The target is the DUF1413 domain-containing protein from Listeria booriae.

Target sequence: MITLNELVAKCDTLDSQQKFRCRDLVAAVDWNREKRGKRIKIGSNFFDLVEAGEIEGVKALEKDSQNAQVYIKE

Starting minibinder: SPAELSRADATLARVVSRDPGDSDAAEKAATARELLAVLSDLSAAIREQAREIIEHGEAGGEEPSPEARDSWELLRRIFRRRLRRAQQ

Predicted complex (target, then binder):
């Protein structure tokens, strides 16, 4: 099961200037195992944390061509 | 306020200094309520995490669920970040 804390903690491991989506922070098998509703909820909560400045060094960028929210580790 | 943050930090330090299995859910729920009272402008996501901790502990939970444990760790992370910024 994927948790919001796991995503936030994983951000500590990212290199400077690394771009990512929430799904990139976990193994693809774990992301795909979750129901779509939960993936949407955890993604929304992660976005809220980023916009509130609660995740050190992470900023939201524009969505990509597949309408997925993109972030950058500064 | 800096004074309120310092009191909450002391409370959190006491709860954390116990062995991980010794802290009970009611104590964590009371701490989460204290942290919510001293932290301003919390996002809906953080309030949701704190609510999970509070509901679990006030319902008489004996062992934290994996969800409650992860919520607790996230709340601690947010608080420590806020405390560091207040001390700059």
């Amino acid at each position: 099961m994927i948790t919001l804390n796991e995503l936030v903690a994983k951000c500590d491991t990212l290199d400077s200037q690394q771009k990512f989506r929430c799904r990139d922070l976990v193994a693809a098998v774990d992301w795909n195992r979750e129901k779509r509703g939960k993936r949407i909820k955890i993604g929304s909560n992660f976005f809220d944390l980023v916009e509130a400045g609660e995740i050190e060094g992470v900023k939201a960028l524009e969505k990509d061509s597949q309408n997925a929210q993109v972030y950058i580790k500064e | 306020s800096p004074a309120e943050l310092s009191r909450a930090d002391a409370t959190l330090a006491r709860v954390v200094s116990r062995d991980p299995g010794d802290s009970d859910a009611a104590e964590k729920a009371a701490t989460a309520r204290e942290l919510l009272a001293v932290l301003s402008d919390l996002s809906a996501a953080i309030r949701e995490q704190a609510r999970e901790i509070i509901e679990h502990g006030e319902a008489g939970g004996e062992e934290p669920s994996p969800e409650a444990r992860d919520s607790w760790e996230l709340l601690r992370r947010i608080f420590r970040r806020r405390l560091r910024r207040a001390q700059q």

The structures and binding outcomes described here are computer predictions, not measurements.

The first candidate makes the binder replacement R81→L. According to the prediction, it holds the target about as well as before. In helix 4, R81 forms salt bridges with target E54 and E56 and a hydrogen bond to the G53 backbone. Leucine merely packs against those glutamates, but binder R84 picks up E56 and R85 picks up G53, which probably compensates. The starting design remains the incumbent.

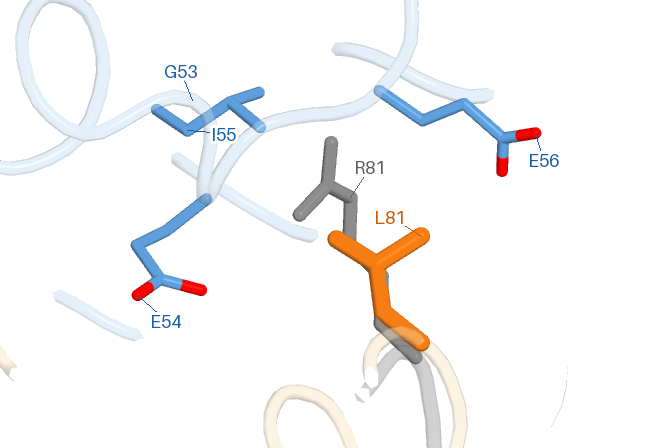
R81→L beside target G53, E54 and E56, with the old side chain gray, the new one orange and target residues blue. Dashes in these pictures mark polar contacts in a single prediction; some don't hold up in repeat predictions, and the text doesn't count them.

With S43→P, the binder is predicted to bind more tightly. The serine, in a loop, only grazes target D48, L49 and A52, whereas proline packs against A52 and E54. Its ring offers a nonpolar surface and may also stiffen the loop, apparently outweighing the lost contact between binder I46 and target E54. This candidate becomes the incumbent.

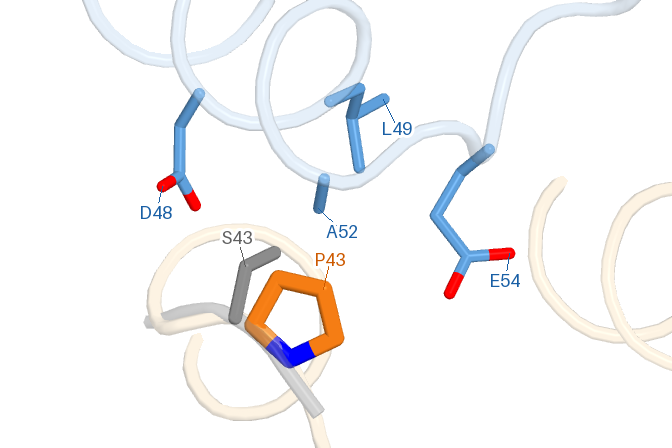
S43→P near target D48, L49, A52 and E54.

Next comes E48→D + L74→Y + R77→A + R82→Y, which our model estimates to diminish binding sharply. No reliable complex emerges, so we can read only what is given up. Binder E48, R77 and R82 normally pair with target K41, D12 and E54, respectively, while L74 nestles against target L4, N5 and V8. Any of these replacements could be costly, and none is kept.

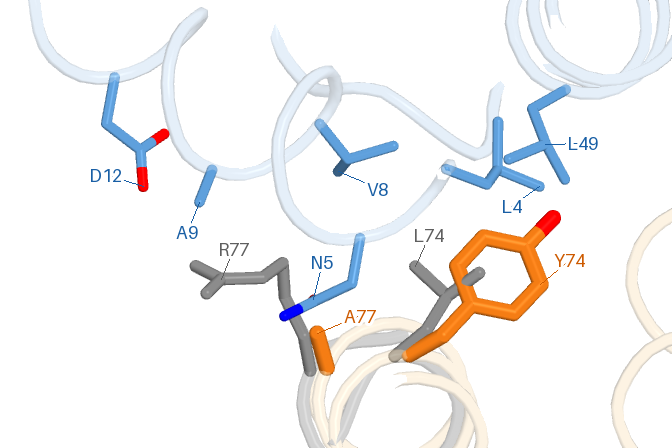
L74→Y and R77→A, overlaid on the incumbent's pose, near target L4, N5, V8, A9 and D12.

According to the prediction, P43→A + I46→G + E48→L + R77→W makes the binder much worse at holding the target. Its placement becomes uncertain. Glycine removes the side chain resting on target L49 and tends to destabilize a helix, here helix 3. Leucine and tryptophan cannot supply the charges that complement target K41 and D12.

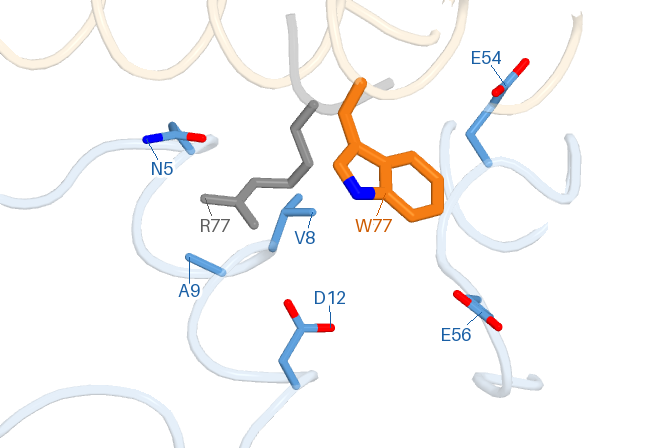
R77→W, overlaid on the incumbent's pose, near target N5, V8, A9 and D12.

With P43→S + A45→S + Q49→F + E73→Q, the modelled binder appears to bind less tightly. There are new contacts: binder S45 hydrogen-bonds to target N45 and D48, and F49 packs on target L4 and N45. But the proline's packing disappears, as do binder E48's hydrogen bond to target N45 and binder E67's contact with target M1. Undoing the earlier proline gain is a plausible cause, though not isolated here. The incumbent stays.

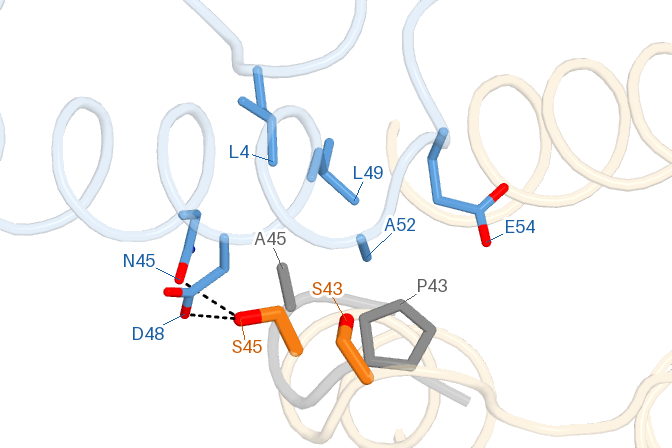
A45→S and P43→S near target N45, D48, L49, A52 and E54.

For A13→S + D70→S + E73→Q + R81→L, our model estimates a boost in binding. Binder S70 preserves the aspartate's hydrogen bond and packing with target T3, so that contact needs no charge. L81 lies against target E54, binder R84 takes up E56, and P43 gains target L49, although binder A45 loses L49 and E48 loses its hydrogen bond to target N45. Position 13 makes no lasting contact, and 73 only brushes target N5.

Removing two negative charges might help against this acidic surface, but the contacts do not single out a cause, and R81→L alone was neutral earlier. All four replacements pass into the new incumbent.

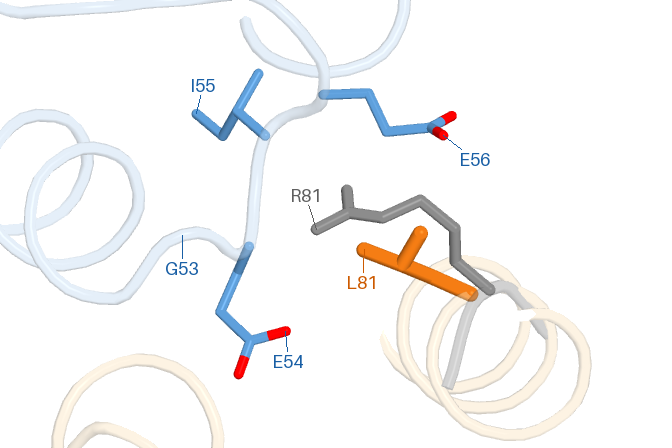
R81→L beside target G53, E54, I55 and E56.

The prediction for A45→L + I46→V + S70→A + I78→N is a far poorer hold on the target. The model finds no convincing arrangement. Leucine may crowd the spot where binder A45 meets target N45, valine has less reach toward target L49, and alanine lacks the hydroxyl to bond with target T3. The candidate is set aside.

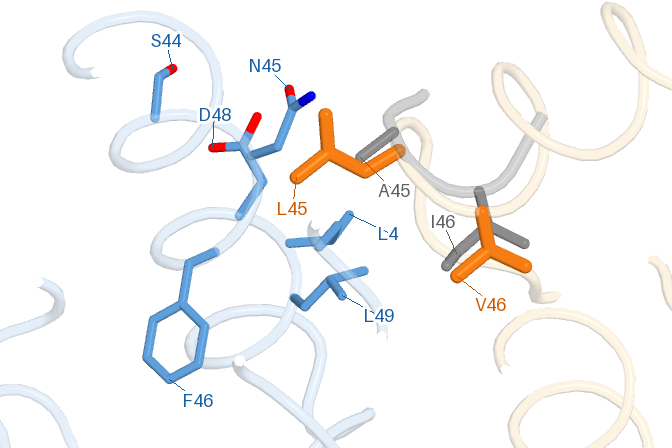
A45→L and I46→V, overlaid on the incumbent's pose, near target L4, N45, D48 and L49.

With E48→D + S70→G + L74→M + R77→L, the binder is expected to bind much less tightly. Again the pose is unresolved. The replacements shorten the partner of target K41, remove the side chain at target T3, reshape the packing against L4 and V8, and take away the charge facing D12. Their separate costs cannot be read from this combination.

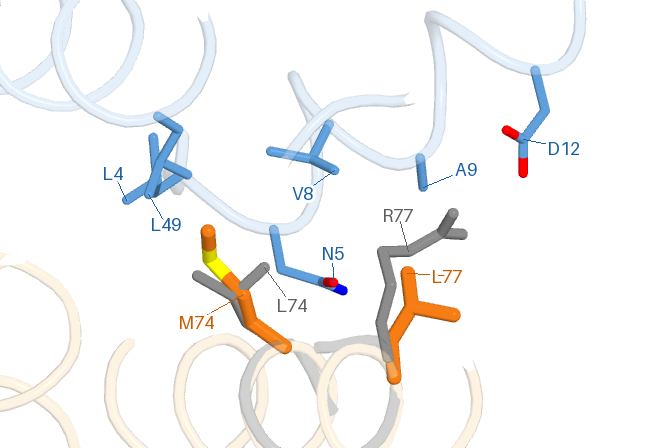
L74→M and R77→L, overlaid on the incumbent's pose, near target L4, N5, V8, A9 and D12.

Our model estimates that E48→Q + S70→G + I78→T + R85→F greatly diminishes binding. Here the losses are visible. Binder Q48, similar in size to glutamate but neutral, fails to engage target K41. G70 leaves target T3 and only skims N5, F85 loses the arginine's hydrogen bond to target G53, and binder R77 slips off target A9. Position 78 remains marginal. The disappearance of polar anchors along the interface probably explains the drop.

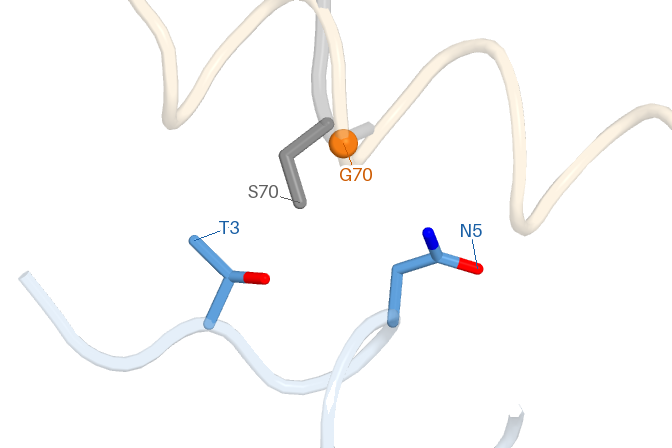
S70→G near target T3 and N5.

According to the prediction, A45→K + L74→F + I78→R + R82→Y leaves the binder far worse at holding the target. There is no trustworthy complex to inspect. Larger side chains at binder positions 45 and 74 may not fit against target N45 and L4/V8. Tyrosine gives up the salt bridge to target E54, and the new arginine nearby evidently does not rescue the combination.

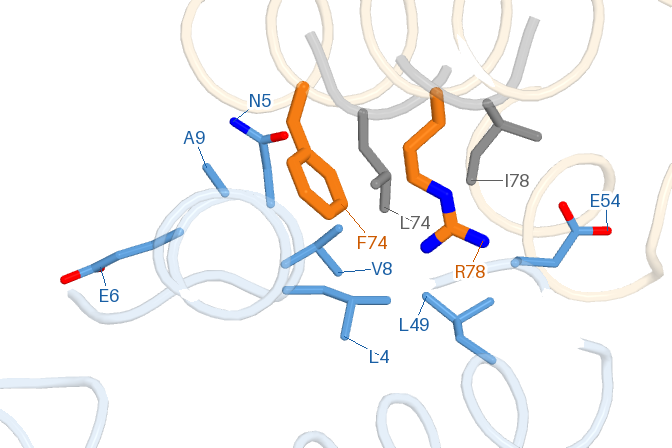
L74→F and I78→R, overlaid on the incumbent's pose, near target L4, N5, V8, L49 and E54.

With P43→L + R77→Y + L81→K + R84→N, the computed binding appears much weaker. The model cannot settle on a placement. The binder loses its loop proline and the arginines paired with target D12 and E56. Lysine at 81 could in principle pair with target E54, but nothing shows that it does.

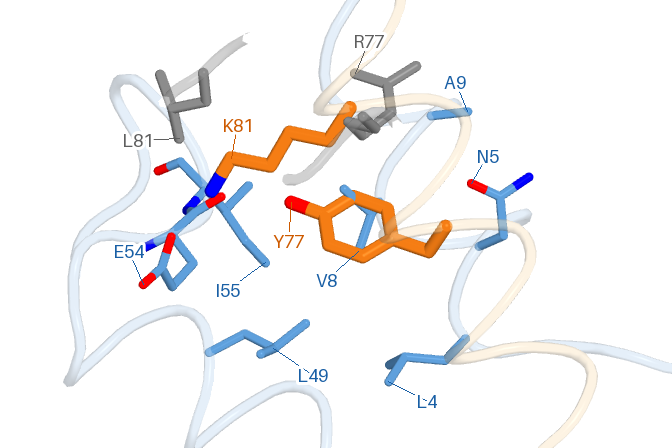
R77→Y and L81→K, overlaid on the incumbent's pose, near target N5, V8, A9 and E54.

For L74→V, our model estimates a steep fall in binding. This replacement alone leaves the pose uncertain. In the incumbent, L74 packs against target L4, N5 and V8, and its backbone hydrogen-bonds to N5. Valine is also hydrophobic, but it is shorter and branches beside the backbone, so it likely fills the site poorly and suits helix 4 less well. Leucine stays.

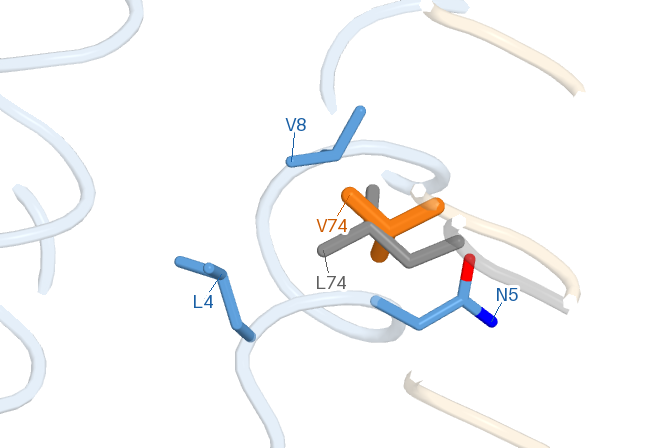
L74→V beside target L4, N5 and V8.

According to the prediction, A45→S + E48→F + L74→I + R77→F makes the binder's hold far weaker. No dependable pose results. The phenylalanines cannot form salt bridges with target K41 and D12. Isoleucine has leucine's volume but valine's branching, which may again be awkward at binder position 74, though the other replacements prevent a clean comparison.

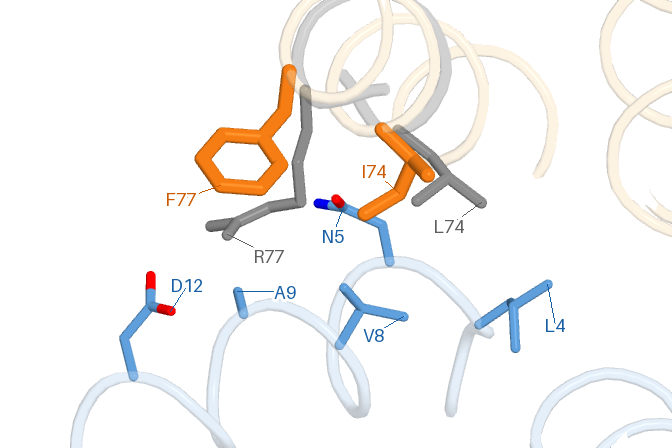
R77→F and L74→I, overlaid on the incumbent's pose, near target L4, N5, V8, A9 and D12.

With D22→R + P66→E + S70→G + R77→N, the binder is predicted to bind far less tightly. Its position on the target is again doubtful. Binder D22 and P66 have no persistent target contacts, so suspicion falls on the other replacements. Glycine drops the hydroxyl at target T3, while asparagine has neither arginine's length to lie across target V8 and A9 nor its charge for D12.

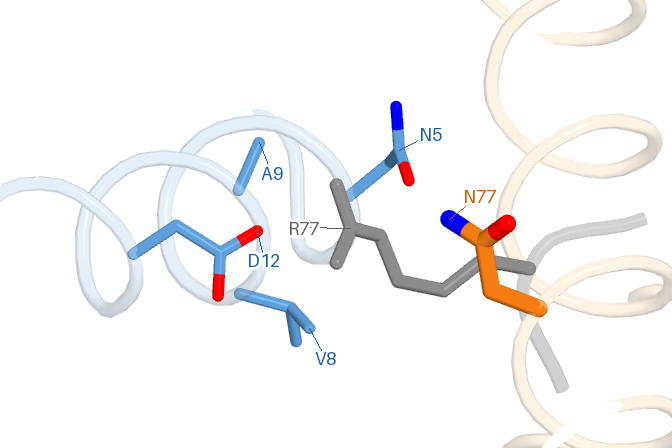
R77→N near target N5, V8, A9 and D12.

Our model estimates that P43→S + I46→Q + S70→D + L81→R strongly diminishes binding. It offers no credible complex. Three replacements restore starting residues, undoing much of what was adopted. The fourth puts a polar amide where binder I46 rests on target L49, probably a poor match for that hydrophobic surface.

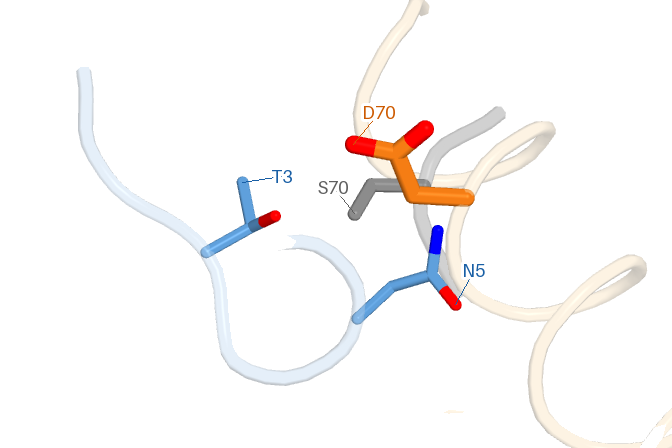
S70→D, overlaid on the incumbent's pose, near target T3 and N5.

According to the prediction, E48→D makes the binder much worse at holding the target. Binder E48 forms a salt bridge with target K41, whereas aspartate keeps no stable contact. The charge is unchanged and the side chain is just one methylene shorter, so reach seems to matter. This replacement could by itself account for the poor showing of the earlier candidates that contain it. Glutamate stays.

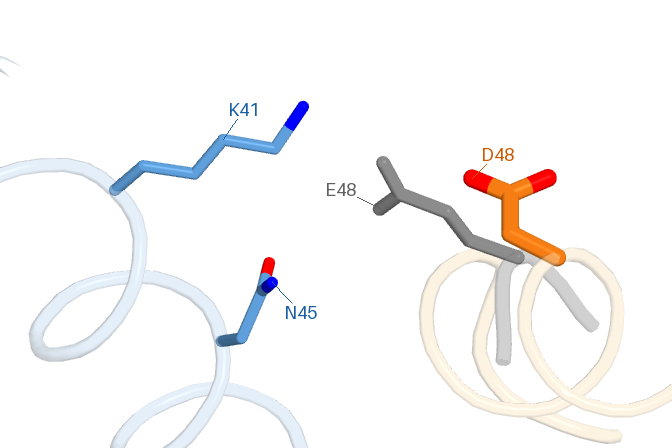
E48→D beside target K41 and N45.

The best design overall is the incumbent carrying A13→S + S43→P + D70→S + E73→Q + R81→L. It has a confidently modelled interface and is predicted to bind far better than the start.

Final sequence: SPAELSRADATLSRVVSRDPGDSDAAEKAATARELLAVLSDLPAAIREQAREIIEHGEAGGEEPSPEARSSWQLLRRIFRLRLRRAQQ

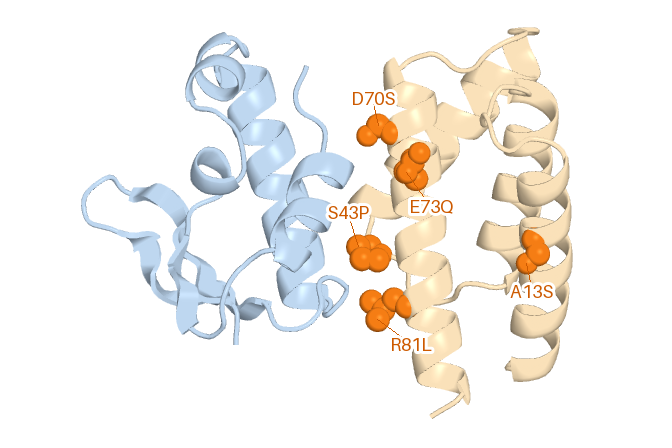
The final complex, with the target pale blue, the binder pale orange and side chains that differ from the start as orange spheres.

The predictions favor a binder that combines closely fitted nonpolar packing with charges long enough to reach their partners. The clearest preferences, each tested alone, are leucine at binder position 74 against target L4, N5 and V8, glutamate at 48 for target K41, and proline at 43 near target L49 and E54.

Evidence from combined replacements also favors arginine at binder position 77, spanning target V8 and A9 to meet D12, a small residue at 45 against target N45, a hydrophobic one at 46 against target L49, and a small hydrogen-bonding side chain at 70 for target T3. Binder R82, R84 and R85 serve target E54, E56 and the G53 backbone, and with them present, position 81 tolerates leucine. Above all, the predictions argue against shortening L74 or E48, and, less directly, against trading the salt bridges for hydrophobic bulk or stripping position 70 of its polar group.